Sequence edits in a nanobody designed against a molybdopterin synthase sulfur carrier subunit

The target was the sulfur carrier subunit of molybdopterin synthase from the Bacteroidota/Chlorobiota group, a small protein that delivers sulfur during molybdenum cofactor synthesis. The binding site covered a helix and the exposed edge of a neighbouring strand.

Target sequence: MKITLRLFSVARDLAGFREQTMEIPAGSRAANILEILQDRNPKFAEWQHAVRIAVNQEYVSNDHPLHDGDDVAVIPPVSGG

Starting nanobody (VHH): QVQLVESGGGVVQPGRSLRLSCAASGSILSFKNMGWYRQAPGKQRELVASIENIDGSKNYADSVKGRFTISRDNSKNTMYLQMNSLKPEDTAVYYCYANRLVLHESGVVELVDYWGQGTQVTVSS

Backbone model:
Amino acid sequence: MKITLRLFSVARDLAGFREQTMEIPAGSRAANILEILQDRNPKFAEWQHAVRIAVNQEYVSNDHPLHDGDDVAVIPPVSGG
Amino acid sequence: QVQLVESGGGVVQPGRSLRLSCAASGSILSFKNMGWYRQAPGKQRELVASIENIDGSKNYADSVKGRFTISRDNSKNTMYLQMNSLKPEDTAVYYCYANRLVLHESGVVELVDYWGQGTQVTVSS
């Protein structure tokens, strides 16, 4: 199934891209996106409990099923000064 | 690439315990699932226990529930199988297993499997 992944702030910096269309296995869940990002850059593991995932502009739980055409955003926490 | 190395197998008497370890060459936090399979002589490889990375949920074969416990230490990139109250029917080669989602340059994400070499567990009087 195809999804569009958008990355913001530190997530974009760690992954090395800000937007990409992906063909992912059927049955993938929202948090599987974090596993993909951790494989690309292990530093994502330090953030996985703090980031939020939005699907089609709504925040979702990690176990939220993904569907073809979903627009997925990974939104890291806002850092204090 | 990813290497999984099992240890802790051996020959033990019924009712005894063993602890298997699986050391990964990289961070286990990138895996989707990790687990243990076993294969007895003349039988197909079967799932014994697994952990899903995201929620930590564990799954056990009915034949080992209450006797075996799967666990992991993320700081050591190691997965364990504590096997208590061992029975002759537990005799098998035990394999460490993991999979992960790999993003290719084409944009295709593939679920890739990795297997260890296996460690023999023999339960006999």

Residues were numbered sequentially along each chain, without an antibody numbering scheme. All structures and binding effects below were computed, and confirming them would take experiments.

In the starting model, the binder's CDR3 loop ran along the target strand at Glu23 and reached the helix at Ile36 and Asp39. CDR1 also met target Asp39, while CDR2 lay by target Arg29, Ala31 and Asn32. Each variant was made from, and compared with, the best design so far, called the reference.

In this binder, F31Y, R100G, L101I and V102Q together sharply reduced predicted binding, and no reliable pose was obtained. Binder Arg100 had formed a salt bridge with target Asp39, which glycine cannot make. Binder Leu101 had rested on target Pro25, Asn32 and Ile36, a surface that isoleucine, branched closer to the backbone, may fit less well. Binder Phe31 and Val102 had only grazed the target. The starting design remained the reference.

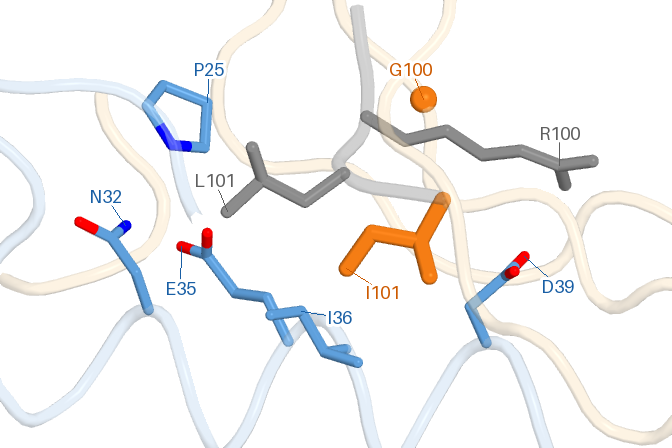
L101I and R100G overlaid on the reference pose near target Pro25, Ile36 and Asp39, with old side chains gray, new ones orange and target residues blue. Throughout, dashed lines are the polar contacts of just the one model drawn; the discussion ignores those that don't recur across predictions.

The E52R, D55G and V108T variant brought neither gain nor loss in predicted binding and was not kept. Binder Glu52 gave up its salt bridge with target Arg29, and the new arginine only brushed target Asp63. Gly55 made no steady contact, and position 108 stayed marginal. Binder Leu29 gained a backbone hydrogen bond to target Gln38, binder Ile54 shifted from target Ala31 to Leu34, and binder Leu101 left target Pro25. These exchanges may have cancelled out.

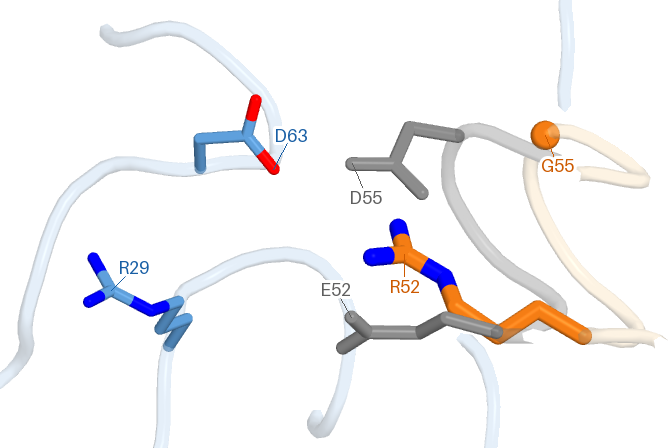
E52R and D55G with target Arg29 and Asp63.

The main effect of F31W, L103I and V109I was a weaker predicted interaction, with no dependable pose. Binder Leu103 had lain against target Met22, Ile36 and Arg40. Binder Val109 had covered target Met22 through Pro25 and Ile36 while pairing its backbone with Glu23. Both replacements stayed hydrophobic, so shape may have mattered, although the bulky tryptophan at 31 could also have been responsible. The edits were discarded.

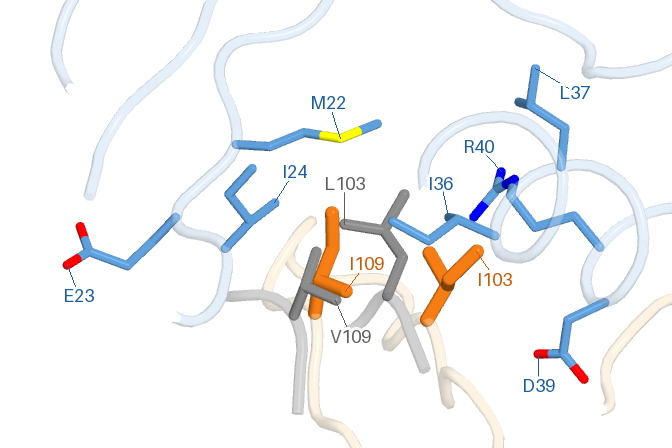
V109I and L103I overlaid on the reference pose beside target Met22, Glu23, Ile36 and Arg40.

The combination of F31L, K58I and N99D was probably a worse binder by prediction and was set aside. It could not be placed confidently on the target. Binder Phe31 had scarcely touched target Glu35, and binder Lys58 and Asn99 had no steady contacts, so the interface did not explain the loss.

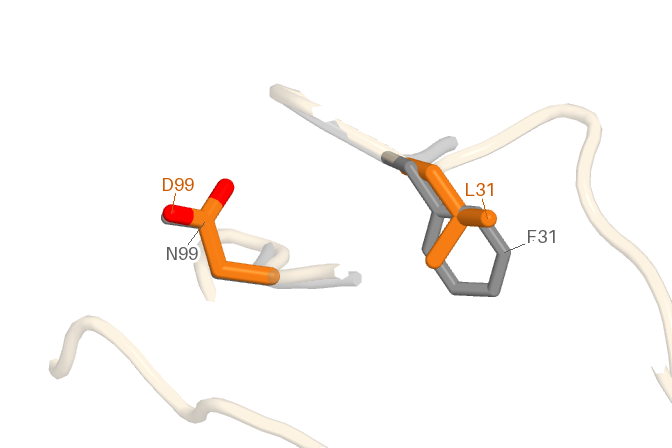
F31L and N99D, with no target residue close enough to be drawn.

For K32R with K58I, the prediction flagged a possible affinity loss, and the pose was again uncertain. Binder Lys32 had only skimmed target Asn32 and Glu35, and arginine preserved its charge, while position 58 had made no lasting contact. The contacts offered no clear cause, and the reference was unchanged.

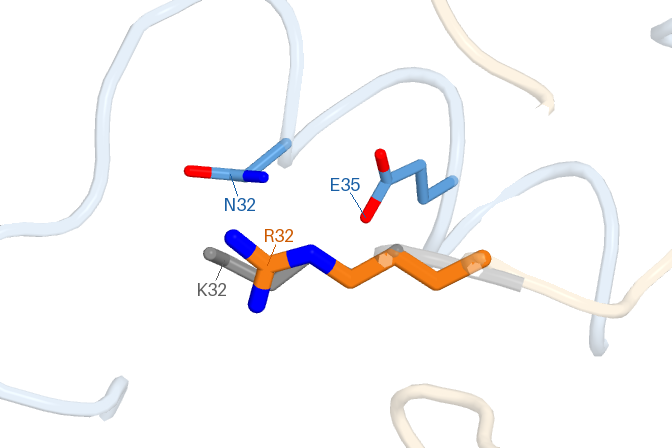
K32R beside target Asn32 and Glu35.

In short, F31L with H104R was predicted to bind better, and this variant became the reference. Binder Leu31 grazed target Glu35 just as phenylalanine had, and neither histidine nor arginine at 104 held a steady contact. Binder Leu103 lost its packing against target Ile36. Nothing in these contacts accounted for the improvement.

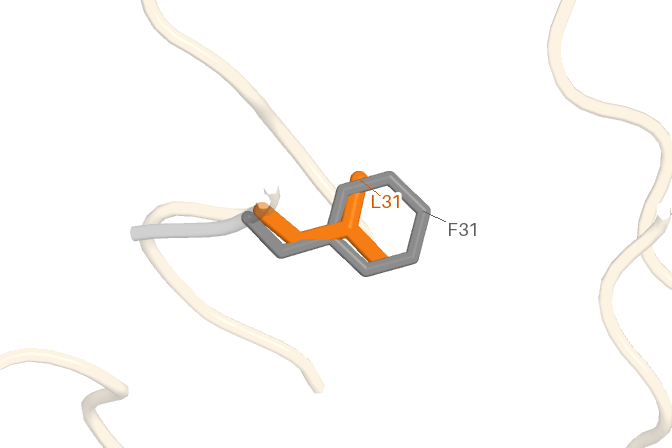
F31L, with no target residue within drawing distance.

Introducing R100V, L101W, G107H and V108K greatly reduced predicted binding and left no credible pose. Valine removed the charge that binder Arg100 had paired with target Asp39, and tryptophan may have been too large for the place of binder Leu101 on target Ile36. Histidine added a side chain where binder Gly107 had hydrogen-bonded to the backbone of target Glu23, a residue binder Val108 had only brushed. None of these edits was retained.

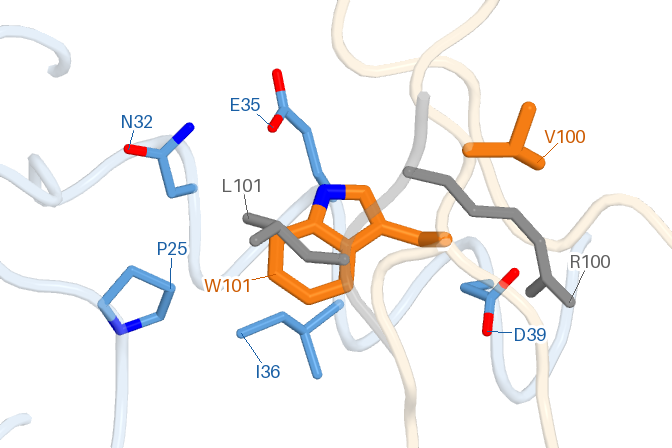
L101W and R100V overlaid on the reference pose near target Pro25, Asn32, Ile36 and Asp39.

The S30R, I54N, L103V and G107D variant was predicted to bind far worse and was dropped without a reliable pose. Binder Ser30 had been only a marginal contact. Asparagine made position 54 polar where isoleucine had packed against target Arg29 and Ala31, and valine shortened the reach of position 103 toward target Met22. Aspartate at 107 may have been repelled by target Glu23 or disturbed the backbone pairing.

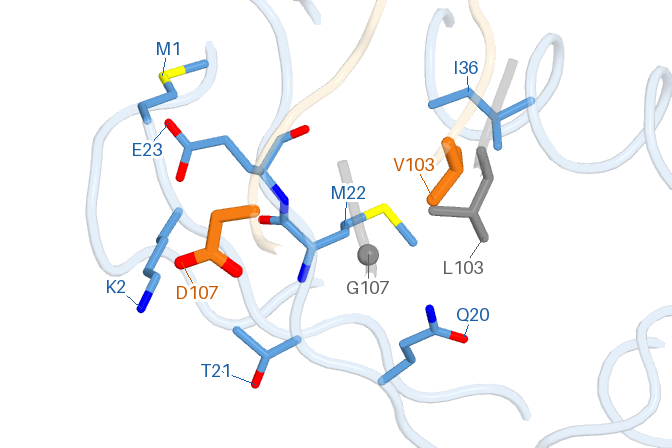
L103V and G107D overlaid on the reference pose near target Met22, Glu23 and Ile36.

The notable effect of S30R, K32R and D55G was a stronger predicted interaction, and all three were carried forward. Where serine had barely reached, binder Arg30 lay against target Asp39 and Pro42, forming a salt bridge with Asp39 and a hydrogen bond to its backbone. Binder Arg32 kept the lysine's packing on target Glu35 and added a salt bridge. Gly55 forfeited the bridge that binder Asp55 had made with target Arg29 in the reference. Binder Ile54 and Leu103 picked up target Glu35 and Phe17, respectively, while binder Leu101 left target Pro25. Long, positive side chains plausibly suited this acidic helix face, though both arginine edits had also appeared in losing combinations.

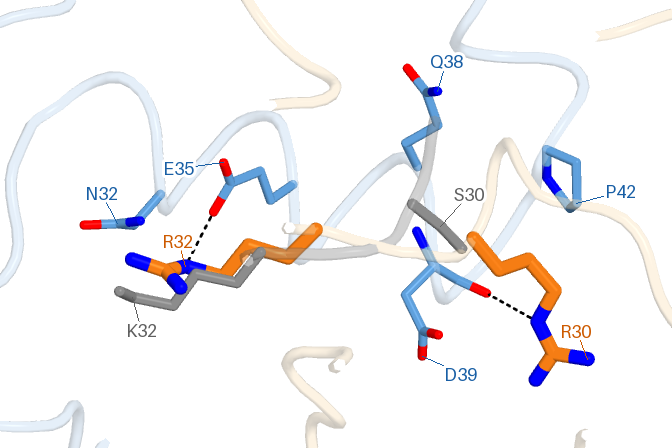
S30R and K32R with target Glu35, Gln38, Asp39 and Pro42.

A variant carrying L29G, R30E, L101I and R104M was probably a much worse binder by prediction, with no settled pose, and was rejected. Glutamate at 30 put a negative charge where arginine had engaged target Asp39. Glycine removed the side chain of binder Leu29 from target Ala45, and isoleucine reshaped the contact of position 101 with target Asn32 and Ile36. Binder Arg104 had hardly touched the target. Charge repulsion was a plausible contributor.

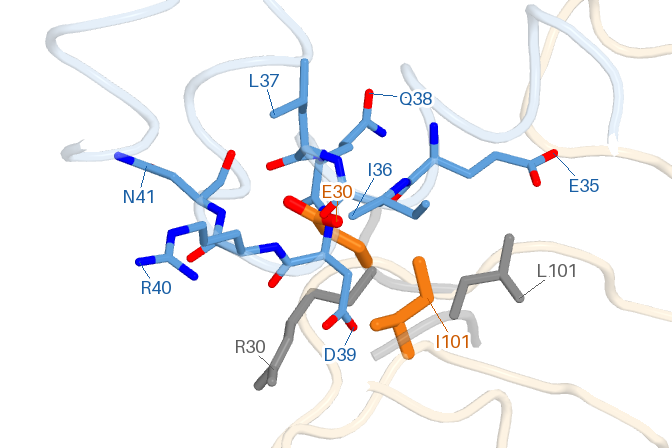
R30E and L101I overlaid on the reference pose near target Glu35, Ile36 and Asp39.

For L29F, R32S and I54Q, the model flagged a possible large affinity loss and gave no trustworthy pose. Serine could not replace the salt bridge between binder Arg32 and target Glu35. Glutamine put a polar group where binder Ile54 had packed against target Ala31, Leu34 and Glu35, and phenylalanine may have crowded the contact of position 29 with target Ala45. The reference stood.

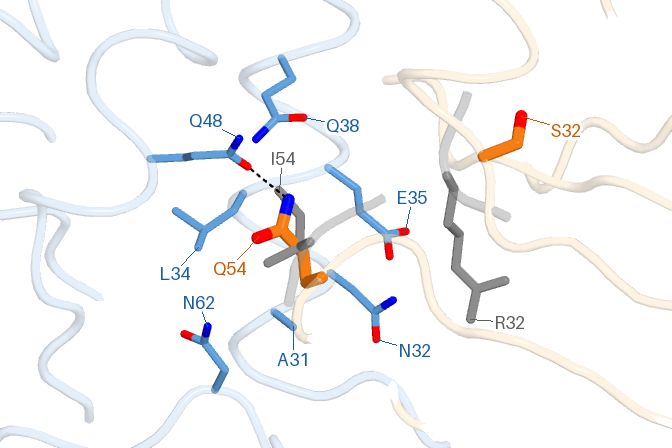
I54Q and R32S near target Ala31, Leu34 and Glu35.

The result for R32E, I54V, L101M and V108S was much worse predicted binding, and the variant, which lacked a convincing pose, was abandoned. Binder Glu32 would have faced the like charge of target Glu35. Valine at 54 offered less surface to target Leu34, and methionine at 101 put a more flexible chain against target Ile36. Position 108 had been peripheral. Their separate effects could not be resolved.

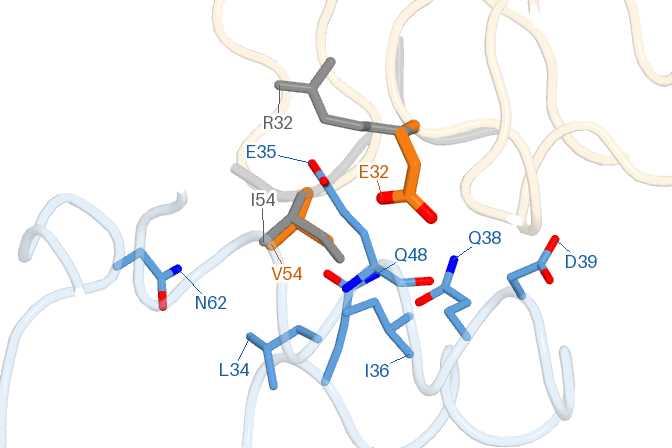
I54V and R32E overlaid on the reference pose near target Leu34, Glu35 and Asp39.

In this binder, E52R, K58I, N99D and D113G boosted predicted binding and defined a new reference. Binder Glu52 had by now only grazed target Arg29, whereas Arg52 formed a salt bridge with target Glu35. Binder Leu29 also gained packing against target Pro42. Positions 58, 99 and 113 had no steady contacts before or after. The new bridge was the most visible explanation. It had not formed with the earlier E52R, which suggested that it depended on the surrounding residues.

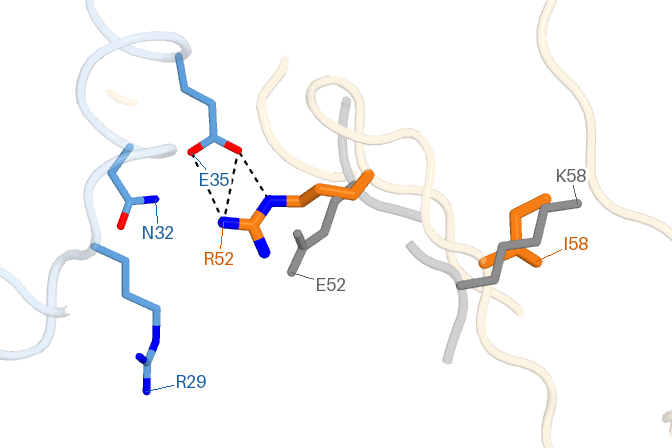
E52R and K58I with target Arg29, Asn32 and Glu35.

The R52E, R104Y and V108T variant was predicted to bind worse and was dropped. Restoring glutamate at 52 removed the salt bridge with target Glu35 and left no steady contact. Binder Tyr104 and Thr108 only brushed target Gln20 and Glu23, respectively, and binder Leu103 regained target Ile36. The loss supported a role for Arg52 without isolating it.

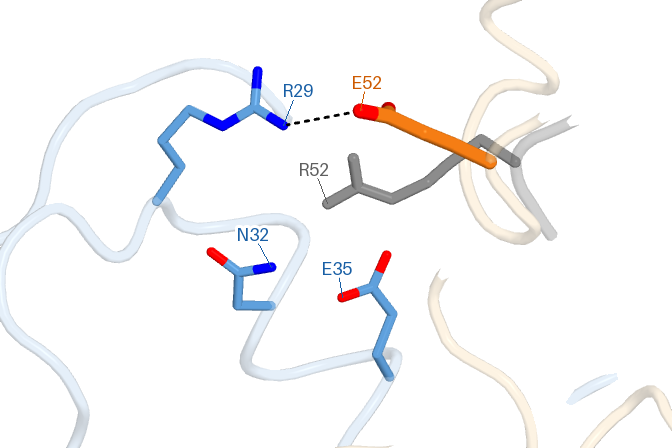
R52E near target Arg29, Asn32 and Glu35.

The overall effect of I54L and L101F was a much weaker predicted interaction, and neither was kept. Binder Leu54 retained target Leu34, Glu35 and Gln48 and added Ala31. Binder Phe101 extended from target Asn32 and Ile36 to Pro25 and Glu35, and binder Arg32 recovered a salt bridge with target Glu35. However, binder Leu29 lost target Ala45 and binder Leu103 lost target Phe17. Extra contact at the centre may have come at the expense of both flanks, although the size of the loss was not evident from the contacts.

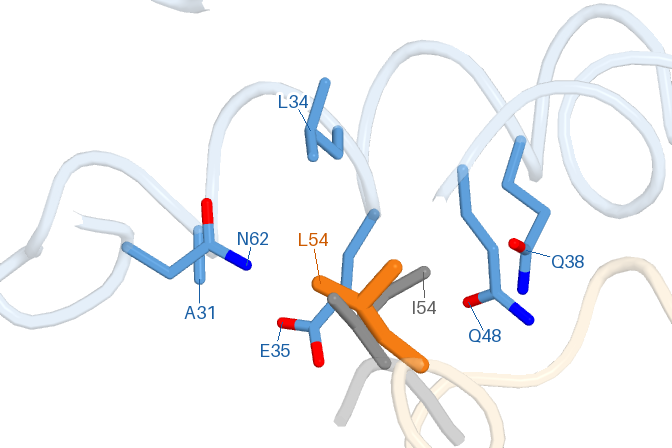
I54L with target Ala31, Leu34, Glu35 and Gln48.

Pairing L29K with L101F gave what was probably a worse binder by prediction, and the reference was retained. Binder Phe101 made the same broadened contacts as before. Leu29 had packed against target Pro42 and Ala45 and hydrogen-bonded through its backbone to Gln38, but lysine only skimmed Gln38 and Pro42. Binder Arg30 and Leu31 gained backbone hydrogen bonds to target Gln38, and Arg30 another to the backbone of target Arg40. These apparently did not offset the lost hydrophobic packing or any cost of Phe101.

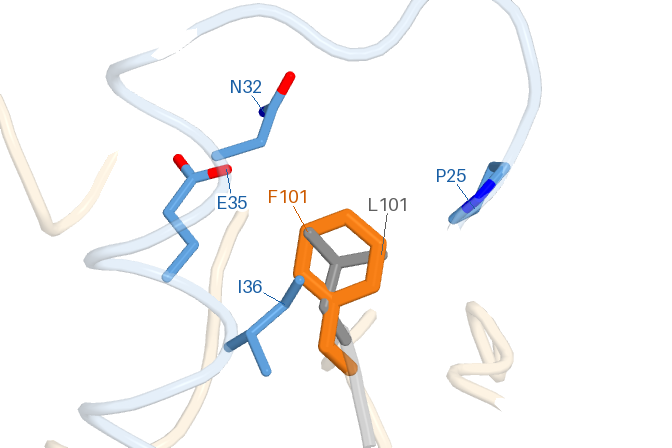
L101F with target Pro25, Asn32, Glu35 and Ile36.

For R32Q, I54D and V109P, the prediction flagged a possible steep affinity loss, with no reliable pose. Proline lacks a backbone NH and probably disrupted the pairing that binder Val109 had made with target Glu23. Aspartate at 54 placed a negative charge beside target Leu34 and Glu35, while glutamine at 32 removed a positive charge next to that same glutamate. The edits were discarded.

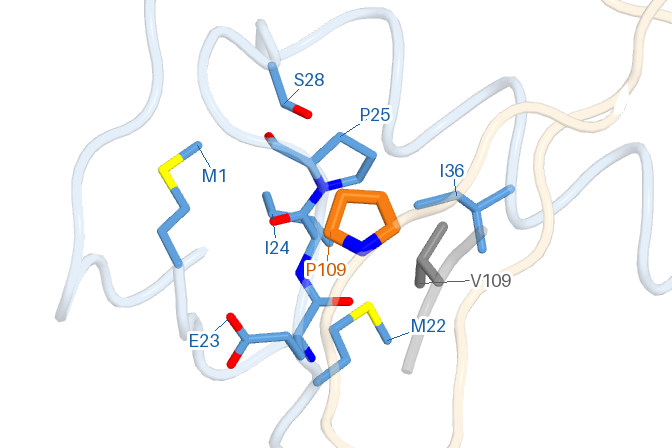
V109P overlaid on the reference pose beside target Met22, Glu23, Ile24 and Pro25.

In brief, L31F, N53Q and G56D were predicted to improve binding and were adopted. Position 31 returned to its original phenylalanine and, like position 56, had no steady contact before or after. Binder Gln53 lightly touched target Gln38 and Gln48, where asparagine had reached only Gln38. So small a contact change left the gain unexplained.

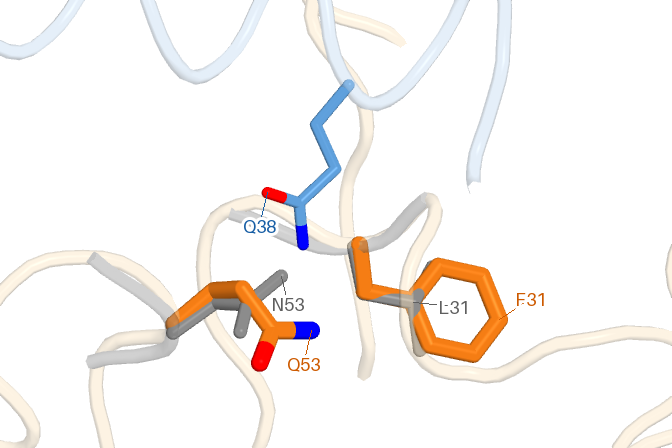
N53Q and L31F with target Gln38.

In this binder, L29S, R30F, R32Q and I54F severely reduced predicted binding, gave no confident placement and were not kept. Serine shrank the side chain that had covered target Pro42 and Ala45. The edits at 30 and 32 stripped positive charge from beside target Asp39 and Glu35, and phenylalanine at 54 may have been too bulky against target Leu34 and Gln48.

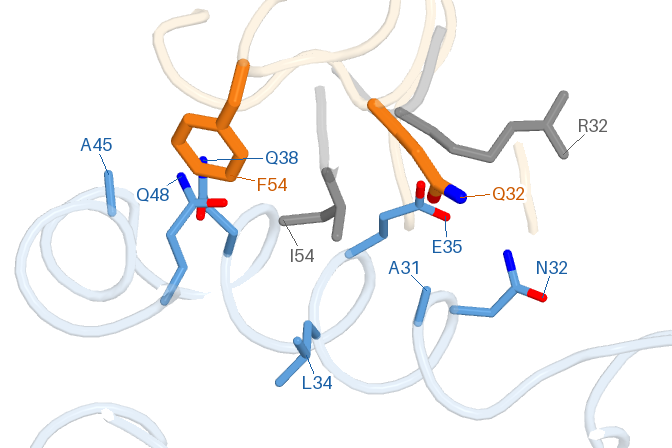
I54F and R32Q overlaid on the reference pose near target Leu34, Glu35, Gln38 and Gln48.

The best design overall was the reference established by L31F, N53Q and G56D. It differed from the start by S30R, K32R, E52R, N53Q, D55G, G56D, K58I, N99D, H104R and D113G, had a confidently modelled interface, and was predicted to bind far better.

Final sequence: QVQLVESGGGVVQPGRSLRLSCAASGSILRFRNMGWYRQAPGKQRELVASIRQIGDSINYADSVKGRFTISRDNSKNTMYLQMNSLKPEDTAVYYCYADRLVLRESGVVELVGYWGQGTQVTVSS

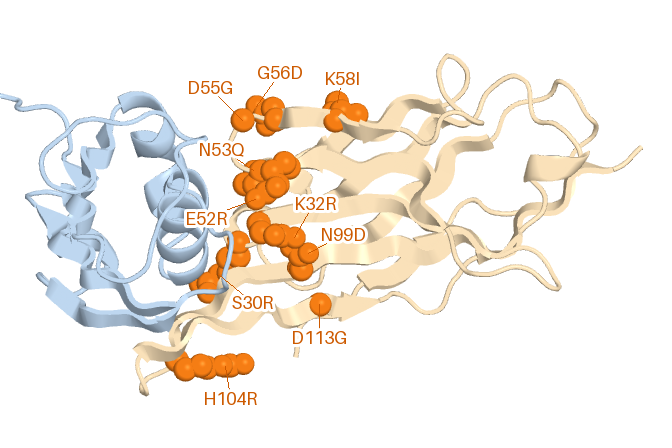
The final complex, with the target pale blue, the binder pale orange and side chains that differ from the start as orange spheres.

Because every variant combined edits, the preferences at single positions were inferences. The predictions favored long, positive side chains facing the target's acidic helix, with binder Arg30 and Arg100 at target Asp39, and binder Arg32 and Arg52 at target Glu35. In the final model, Arg52 and Arg100 formed salt bridges, while Arg30 and Arg32 packed against the helix and Arg30 also hydrogen-bonded to its backbone.

Around these charges, the predictions favored medium-sized aliphatic residues: binder Leu29 on target Pro42 and Ala45, Ile54 on target Leu34 and Gln48, Leu101 on target Asn32 and Ile36, and Leu103 on target Phe17 and Met22. At the strand edge they favored binder Gly107 and Val109, both paired with the backbone of target Glu23, with the valine also covering target Met22, Ile24, Pro25 and Ile36. They disfavored replacing the helix-facing arginines with acidic or neutral residues, adding a side chain at 107 or proline at 109, and making the aliphatic contacts polar, aromatic or even subtly different in shape.